# Reading a Binding Site: An Acidic Loop and Its Greasy Neighbours

One aspartate, in a loop of the target, collects hydrogen bonds from consecutive residues at the front of the binder. What belongs opposite an acid like that, and what belongs opposite the oily strand that leads into it?

The target is a TOBE domain-containing protein from Aureivirga, and the chain shown may be one domain of it. The binder is a small helical protein. Structures and binding effects alike are computed here, so however plausible they look, they remain predictions and not measurements.

Target sequence: MNSFQGEIVGLNSDGGLSLLDVQIHSVLFNILLIDNPETSEFLTLNRKIICMWKETEVILSKEKPNTSIENILKCTIENIAEDKILSKITLLSEIGNINAIITTKSLKAMTISRKDEVFAMINPNEIMISYD

Starting design: GLKSLSQVLFVIRQIRRAGFNNVKNFHAFESSSPEEAEAARKAYEEAIKYLEKMARSYSKEKLERSLRATERMAEIDPYANEVVEVLRRILKEK

Predicted structure:
Amino acid sequence: MNSFQGEIVGLNSDGGLSLLDVQIHSVLFNILLIDNPETSEFLTLNRKIICMWKETEVILSKEKPNTSIENILKCTIENIAEDKILSKITLLSEIGNINAIITTKSLKAMTISRKDEVFAMINPNEIMISYD
Amino acid sequence: GLKSLSQVLFVIRQIRRAGFNNVKNFHAFESSSPEEAEAARKAYEEAIKYLEKMARSYSKEKLERSLRATERMAEIDPYANEVVEVLRRILKEK
């Protein structure tokens, strides 16, 4: 589980759905929730929160993608723990270390190795928030 | 501790993506141990119980807004339909 403290700096709600702008260090994340200020008293500007997402929901690209996924981070590969079917990749980024789990087949097809630059993508609807 | 509908949805999504699509049948996935299947069933039941408690505490108007939001989410996340079903049932009780 990837986990980072952030601060709510933007909040747009329509029909009960909320799209948050969350500042994590120098990076602005978007998070899509079914909560809104009318249903959750904790959903307020300047609130410190914990953002969490699964390692399997981190998508990697060798090149900067042109994609609809709003959360894109430039990373450097710090470590690759390769197993028979699954591989765990440790990424260095501006927000700290991010872990990704991909198939070993995909790892080989991407021809990536330690110290390579990659882009990590996280879909806004795959991020959970927790309140301090 | 669960504190929001979005946290309940996240728990349901993680359980379903781990391959526990039928919590009534613990042998649906031969690669899962009986202990893992039982833990997933208990986590799912606890999440649903929390969701029911939270929904019952809402006013009718608040529950209707939450239901509409969850229905919109279900357009891009099918697992939100499991939350929709619970919210609709509790709304009928009000």

## The site and helix 1 beside E126

The aspartate is the target's D35. In the starting design, the binder's S4 and S6 hydrogen-bond to it, and L5 does so through its backbone. Nearby, the target's L17, L32, L33 and I34 offer a hydrophobic surface, met by the binder's L5, L9 and M73 among others. Further acids on the target, D14, E38, E57 and E126, face binder arginines. The starting design is the first running best.

Begin with R13 in the binder's helix 1. Its side chain forms a salt bridge with the target's E126 and hydrogen-bonds to the backbone of N125. The first variant carries R13N, which swaps a long, charged side chain for a short, neutral one. Can asparagine do the same job?

Result: the mutation is predicted to be severely damaging, and the starting design stays the running best. N13 is not placed reliably against the target in the model, so no new contact can be trusted. The likely reason is charge: asparagine has none to offer E126.

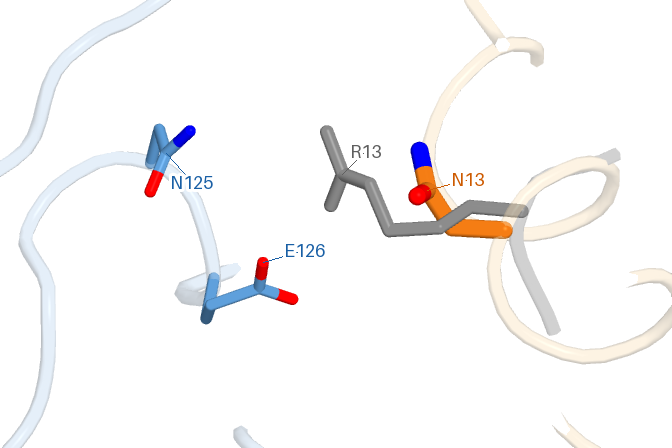
Close-up of R13N, with the old side chain in gray, the new one in orange and the target's N125 and E126 in blue. Only one of the repeated predictions is pictured each time, with dashes for its possible hydrogen bonds; only those that persist from model to model count as bonds in the text.

One turn earlier on helix 1, the binder's F10 lies against the target's M1 and M128. The next variant carries F10W, exchanging one aromatic ring for a larger one. Does this patch have a use for the extra size?

Result: predicted affinity hardly moves, and the running best is unchanged. W10 rests on the same M1 and M128, while the binder's R65 picks up a contact with the target's G16. Both side chains are aromatic and largely nonpolar, which probably explains why one can stand in for the other.

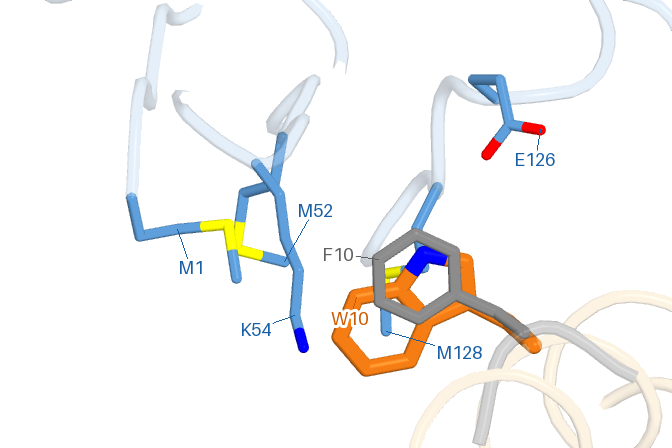
Close-up of F10W, with the target's M1, M52, K54, E126 and M128 drawn.

## Helix 2, then helix 3 over the strands

Now consider K53, in the binder's helix 2, which has no lasting contact with the target. The variant carries K53R, one positive side chain for another. What should a change here do to binding?

Result: the mutation is predicted to be tolerated, with no clear gain or loss, and the running best stays put. R53 finds no lasting contact either. With the charge kept and the target out of reach, there is little reason to expect an effect.

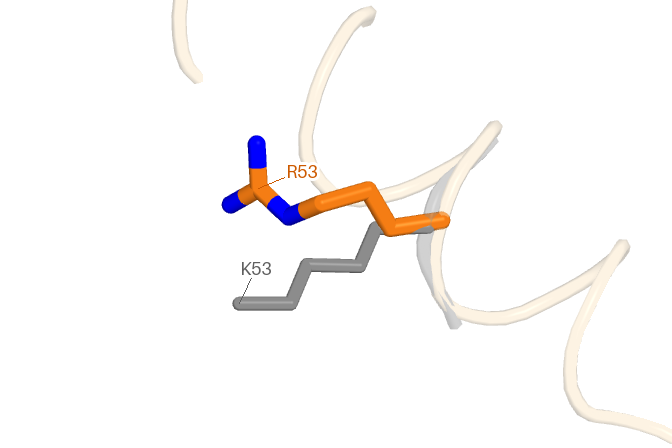
Close-up of K53R, where no target residue is close enough to be drawn.

On helix 3, the binder's R68 only grazes the target's G15, in a loop. The variant carries R68H, a shorter side chain with a ring. Is a different shape beside this glycine worth anything?

Result: the variant comes out level with the running best, which is kept. H68 does settle against G15, more firmly than the arginine did. A single contact with so small a residue probably adds little, so a new contact need not mean stronger predicted binding.

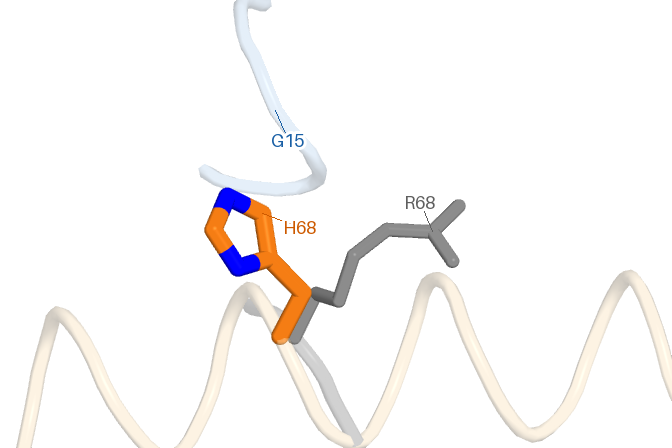
Close-up of R68H, with the target's G15 drawn.

Further along helix 3, the binder's M73 reaches into the hydrophobic strands, touching the target's L17, L32 and I34. The variant carries M73I. Both side chains are hydrophobic, so is that enough?

Result: the variant falls far behind in the prediction, and the running best remains the starting design. I73 has no dependable position against the target in the model. Isoleucine is shorter and branched, so the likely lesson is that this pocket depends on reach and shape as well as oiliness.

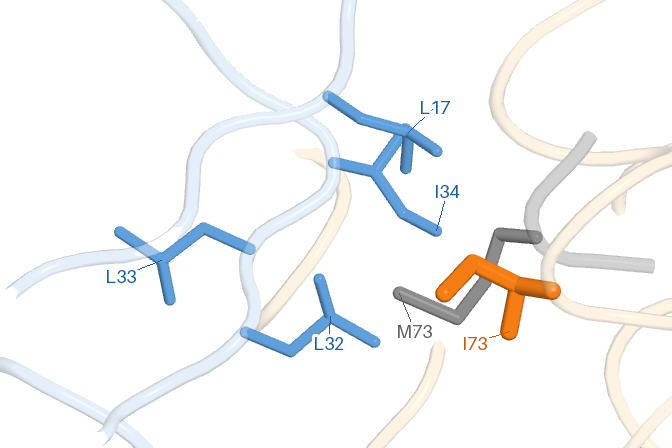
Close-up of M73I, with the target's L17, L32, L33 and I34 drawn.

## Helix 1 at E57, the leading loop, and helix 2

Return to helix 1, one turn beyond R13. There the binder's R17 forms salt bridges with the target's E57 and E126. The variant carries R17N. How much does the complex lean on this second arginine?

Result: the mutation is predicted to destabilize the complex, though less drastically than R13N, and the running best holds. N17 is not reliably placed against the target. Asparagine is neutral, so the attraction to the two glutamates is probably what goes missing.

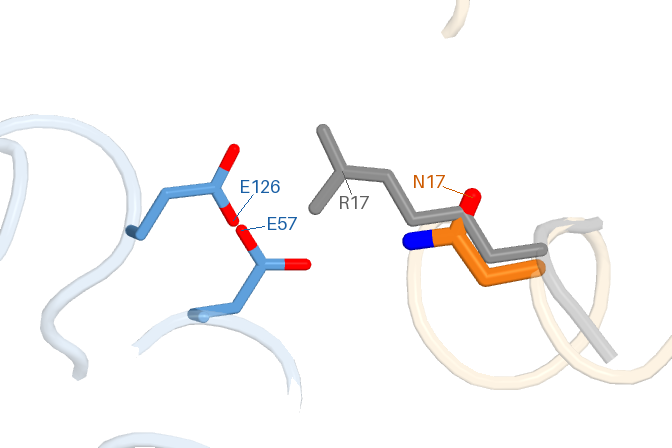
Close-up of R17N, with the target's E57 and E126 drawn.

In the loop just before helix 1, the binder's S4 hydrogen-bonds to the target's D35, the acid that opened this discussion. The variant carries S4V, putting a nonpolar side chain where a small polar one sits. Does D35 need that partner when L5 and S6 also bond to it?

Result: predicted binding is weaker, and the running best does not change. V4 makes no contact the model can vouch for. Valine's side chain cannot hydrogen-bond, which is the plainest explanation beside a charged aspartate.

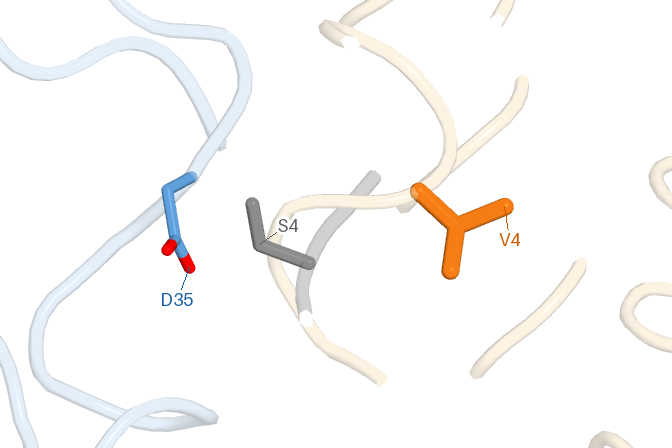
Close-up of S4V, with the target's D35 drawn.

The binder's R56, on helix 2, has no lasting contact with the target. The variant carries R56K, again positive for positive. Would you expect it to register?

Result: no clear change is predicted, and the starting design is still the running best. K56 stays clear of the target as well. The charge is preserved and nothing at the interface depends directly on this side chain, so a neutral outcome makes sense.

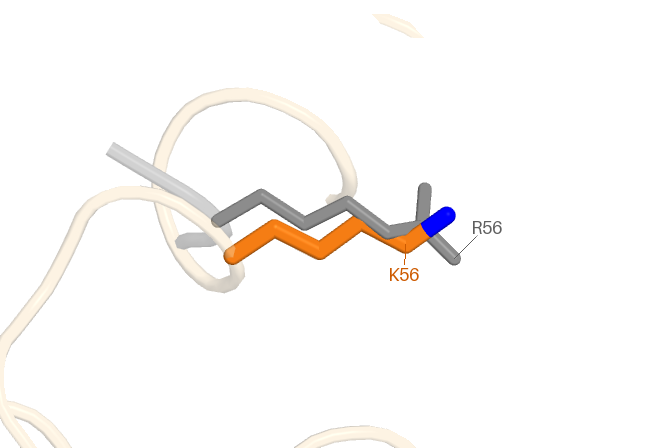
Close-up of R56K, where no target residue is close enough to be drawn.

## Helix 3 over the I34–T39 stretch and the glycines

Next is S66, on the binder's helix 3, whose short side chain just brushes the target's T39. The variant carries S66Q, which is longer and ends in an amide. What could the extra length find?

Result: the variant comes out ahead in the prediction and becomes the running best. The side chain of Q66 now hydrogen-bonds to the backbone of the target's I34. Glutamine is both longer than serine and polar, which probably lets it reach a partner that serine could not.

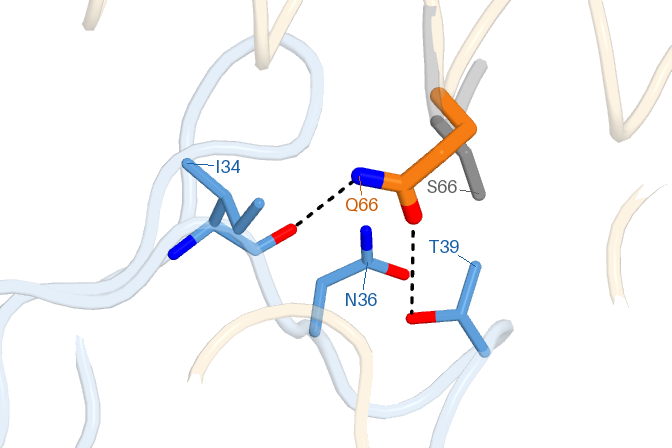
Close-up of S66Q, with the target's I34, N36 and T39 drawn.

With Q66 in place, look one turn along helix 3 at the binder's A69, which sits against the target's G16. The variant carries A69V, a modest increase in bulk. Is there room, and is it useful?

Result: predicted affinity falls, so the variant with S66Q stays the running best. Yet V69 touches the target's L17 and I34 as well as G16, and the binder's K3 gains a contact with Y131. The contacts alone do not explain the loss; valine's extra size may cost more in fit than it returns.

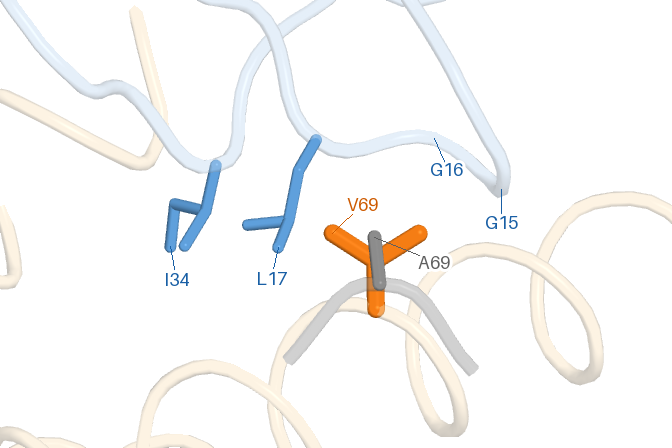
Close-up of A69V, with the target's G15, G16, L17 and I34 drawn.

On the same helix, the binder's R65 forms a salt bridge with the target's E38. The variant carries R65L, giving up the charge for a hydrophobic side chain. Which matters more here, the acid or the surface around it?

Result: the mutation is predicted to be advantageous and is carried forward, so the running best now holds S66Q/R65L. L65 lies against the target's G15, G16 and E38. Elsewhere, the binder's I76 gains a contact with N125, while K62 loses a hydrogen bond to the backbone of E38. Nonpolar contact along the glycine loop probably outweighs the lost salt bridge.

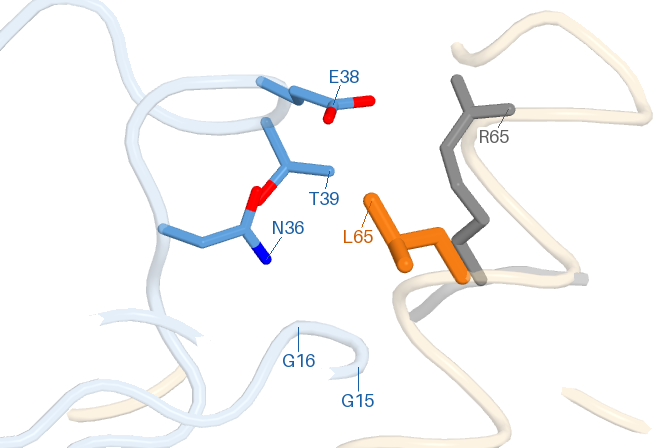
Close-up of R65L, with the target's G15, G16, N36, E38 and T39 drawn.

## The leading loop and the aromatic of helix 1

Near the binder's front end, K3 lies in the loop against the target's F42 and Y131. The variant carries K3F, replacing a charged chain with an aromatic ring. Two aromatic neighbours are waiting; does a third belong?

Result: the variant comes out behind in the prediction, and the running best is kept. F3 touches the same F42 and Y131 that lysine did. The listed contacts therefore do not explain the drop, and the cause stays open.

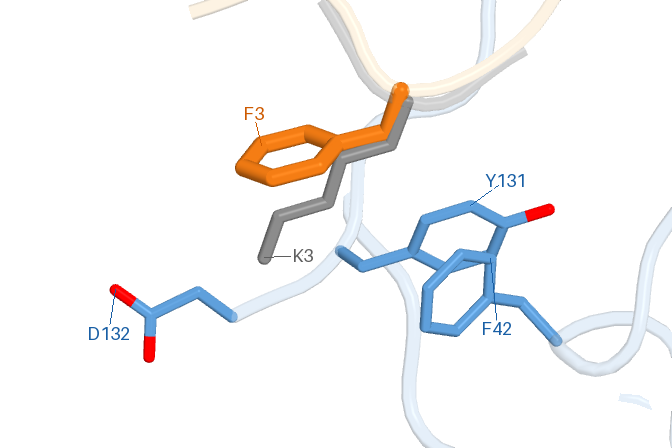
Close-up of K3F, with the target's F42, Y131 and D132 drawn.

F10W now returns, this time on the running best with Q66 and L65. The binder's F10 still lies on the target's M1 and M128. Do the changes on helix 3 alter the verdict on tryptophan?

Result: again there is no clear difference, and phenylalanine stays. W10 keeps M1 and M128, and the binder's Q14 gains a hydrogen bond to the target's K54. Against that, the binder's M73 loses its contact with L33, and I76 its contact with N125. These gains and losses may simply offset each other.

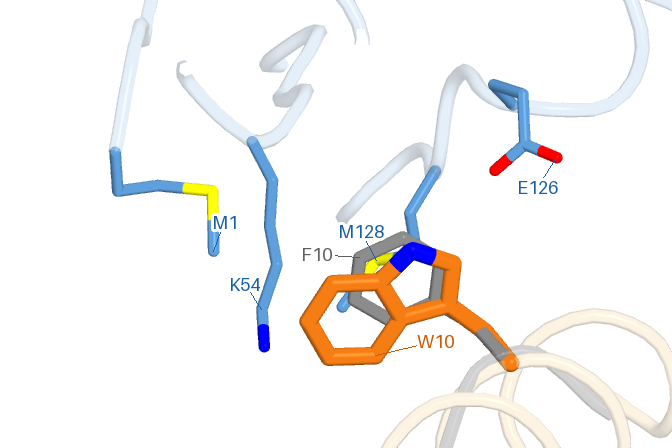
Close-up of F10W on the later running best, with the target's M1, K54, E126 and M128 drawn.

Back at the binder's K3, still resting on the target's F42 and Y131, the variant carries K3Q. This side chain is polar but uncharged. How will it compare with lysine?

Result: this variant is predicted to stabilize the complex and becomes the running best, with S66Q/R65L/K3Q. The side chain of Q3 hydrogen-bonds to the target's S130 and to the backbone of Y131, and it still touches Y131, though no longer F42. An uncharged side chain able to hydrogen-bond seems to suit this strand edge, an option phenylalanine's side chain lacks.

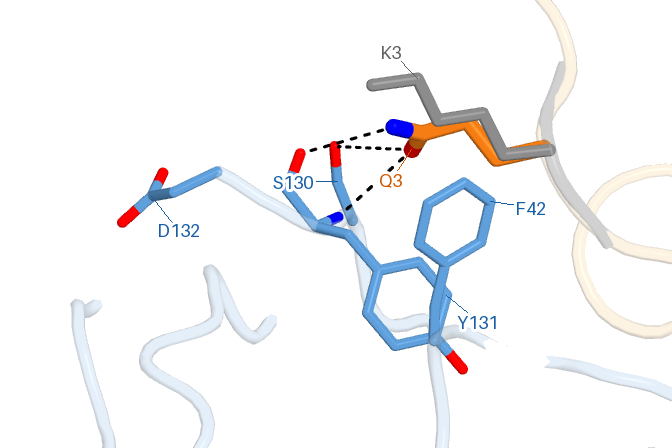
Close-up of K3Q, with the target's F42, S130, Y131 and D132 drawn.

## Helix 1 along K54, E57 and E126

Between the two arginines of helix 1, the binder's Q14 rests against the target's K54. The variant carries Q14V, trading an amide for a smaller, nonpolar side chain. Does the contact depend on polarity?

Result: the mutation is predicted to be tolerated, neither helping nor hurting clearly, and the running best stays. V14 still rests against K54. Since the contact survives the switch, the amide is probably not essential here.

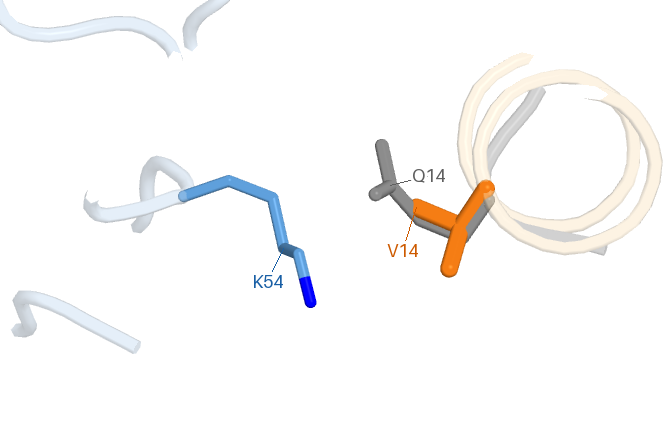
Close-up of Q14V, with the target's K54 drawn.

The binder's R17 comes up again, still bridging to the target's E57 and E126. The variant carries R17H, whose ring can carry a positive charge but often does not. Is that a fair substitute?

Result: predicted binding is weaker, and the running best is retained. H17 only skims E57 and no longer engages E126. Histidine is shorter and less dependably charged than arginine, a likely reason it fails to replace the salt bridges.

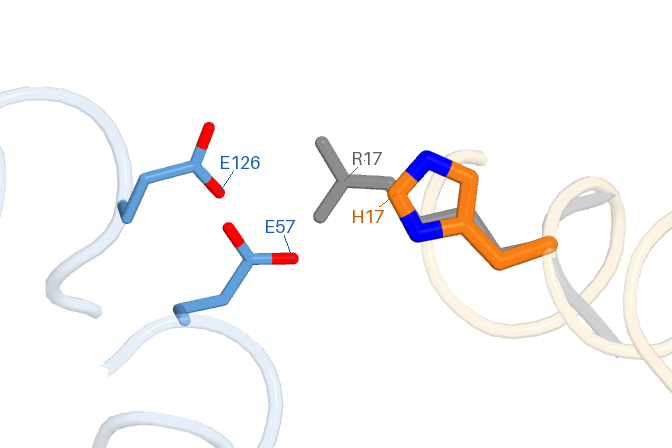
Close-up of R17H, with the target's E57 and E126 drawn.

Finally, the binder's R13 is tested once more, with its salt bridge to the target's E126 and its hydrogen bond to the backbone of N125. The variant carries R13M, which keeps a long side chain but drops the charge. Is length what counts?

Result: the prediction puts this variant far behind, and the running best stands. M13 has no trustworthy position against the target. Methionine has length without charge, which again points to the positive group as the feature E126 calls for.

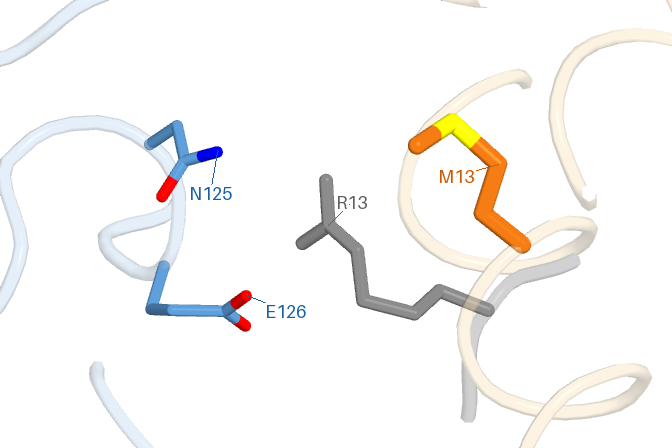
Close-up of R13M, with the target's N125 and E126 drawn.

## The final complex

The overall best is the variant with S66Q/R65L/K3Q. Its predicted advantage over the starting design is large, and its modelled interface is a confident one. Q66 now also hydrogen-bonds to the target's T39, beside its bond to the backbone of I34.

Final design: GLQSLSQVLFVIRQIRRAGFNNVKNFHAFESSSPEEAEAARKAYEEAIKYLEKMARSYSKEKLELQLRATERMAEIDPYANEVVEVLRRILKEK

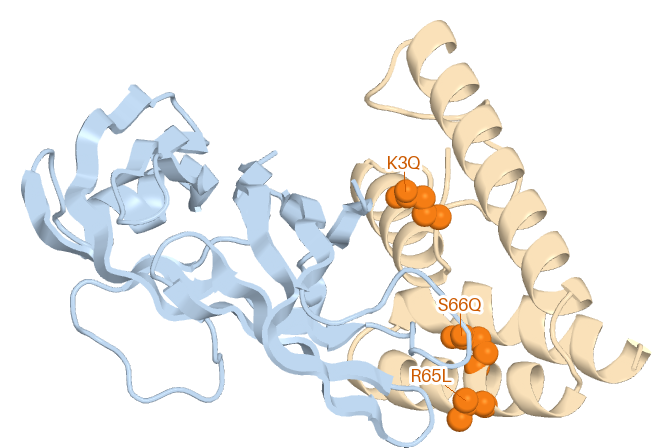
The whole final complex, with the target in pale blue, the binder in pale orange and the side chains that differ from the start as orange spheres.

## What this target wants from a binder

On helix 1, the predictions favor arginine at positions 13 and 17, facing the target's E126 and E57. Every neutral replacement tried there is damaging, and histidine at 17 is too; lysine is untested. Position 10 wants an aromatic side chain against M1 and M128, with phenylalanine and tryptophan about equal. Position 14 is more forgiving.

At the front of the binder, position 4 favors a small side chain that can hydrogen-bond to D35. Position 3 favors glutamine, over both lysine and phenylalanine, near S130 and Y131.

On helix 3, position 73 favors methionine's long, flexible reach into L17, L32, L33 and I34; isoleucine shows that being hydrophobic is not sufficient. Position 69 favors alanine beside G16. Position 65 favors leucine along G15 and G16, even at the price of a salt bridge with E38, and position 66 favors glutamine, long enough to reach I34 and T39.

So acids on the target do not all call for the same answer: the predictions favor keeping the charge opposite E126 and E57, but giving it up opposite E38. Avoid removing the arginines of helix 1, adding bulk at position 69, or placing a nonpolar side chain beside D35. Changes at positions 53 and 56, away from the target, are expected to matter little when the charge is kept. And treat added contacts with caution, because A69V gains several and still falls behind in the prediction.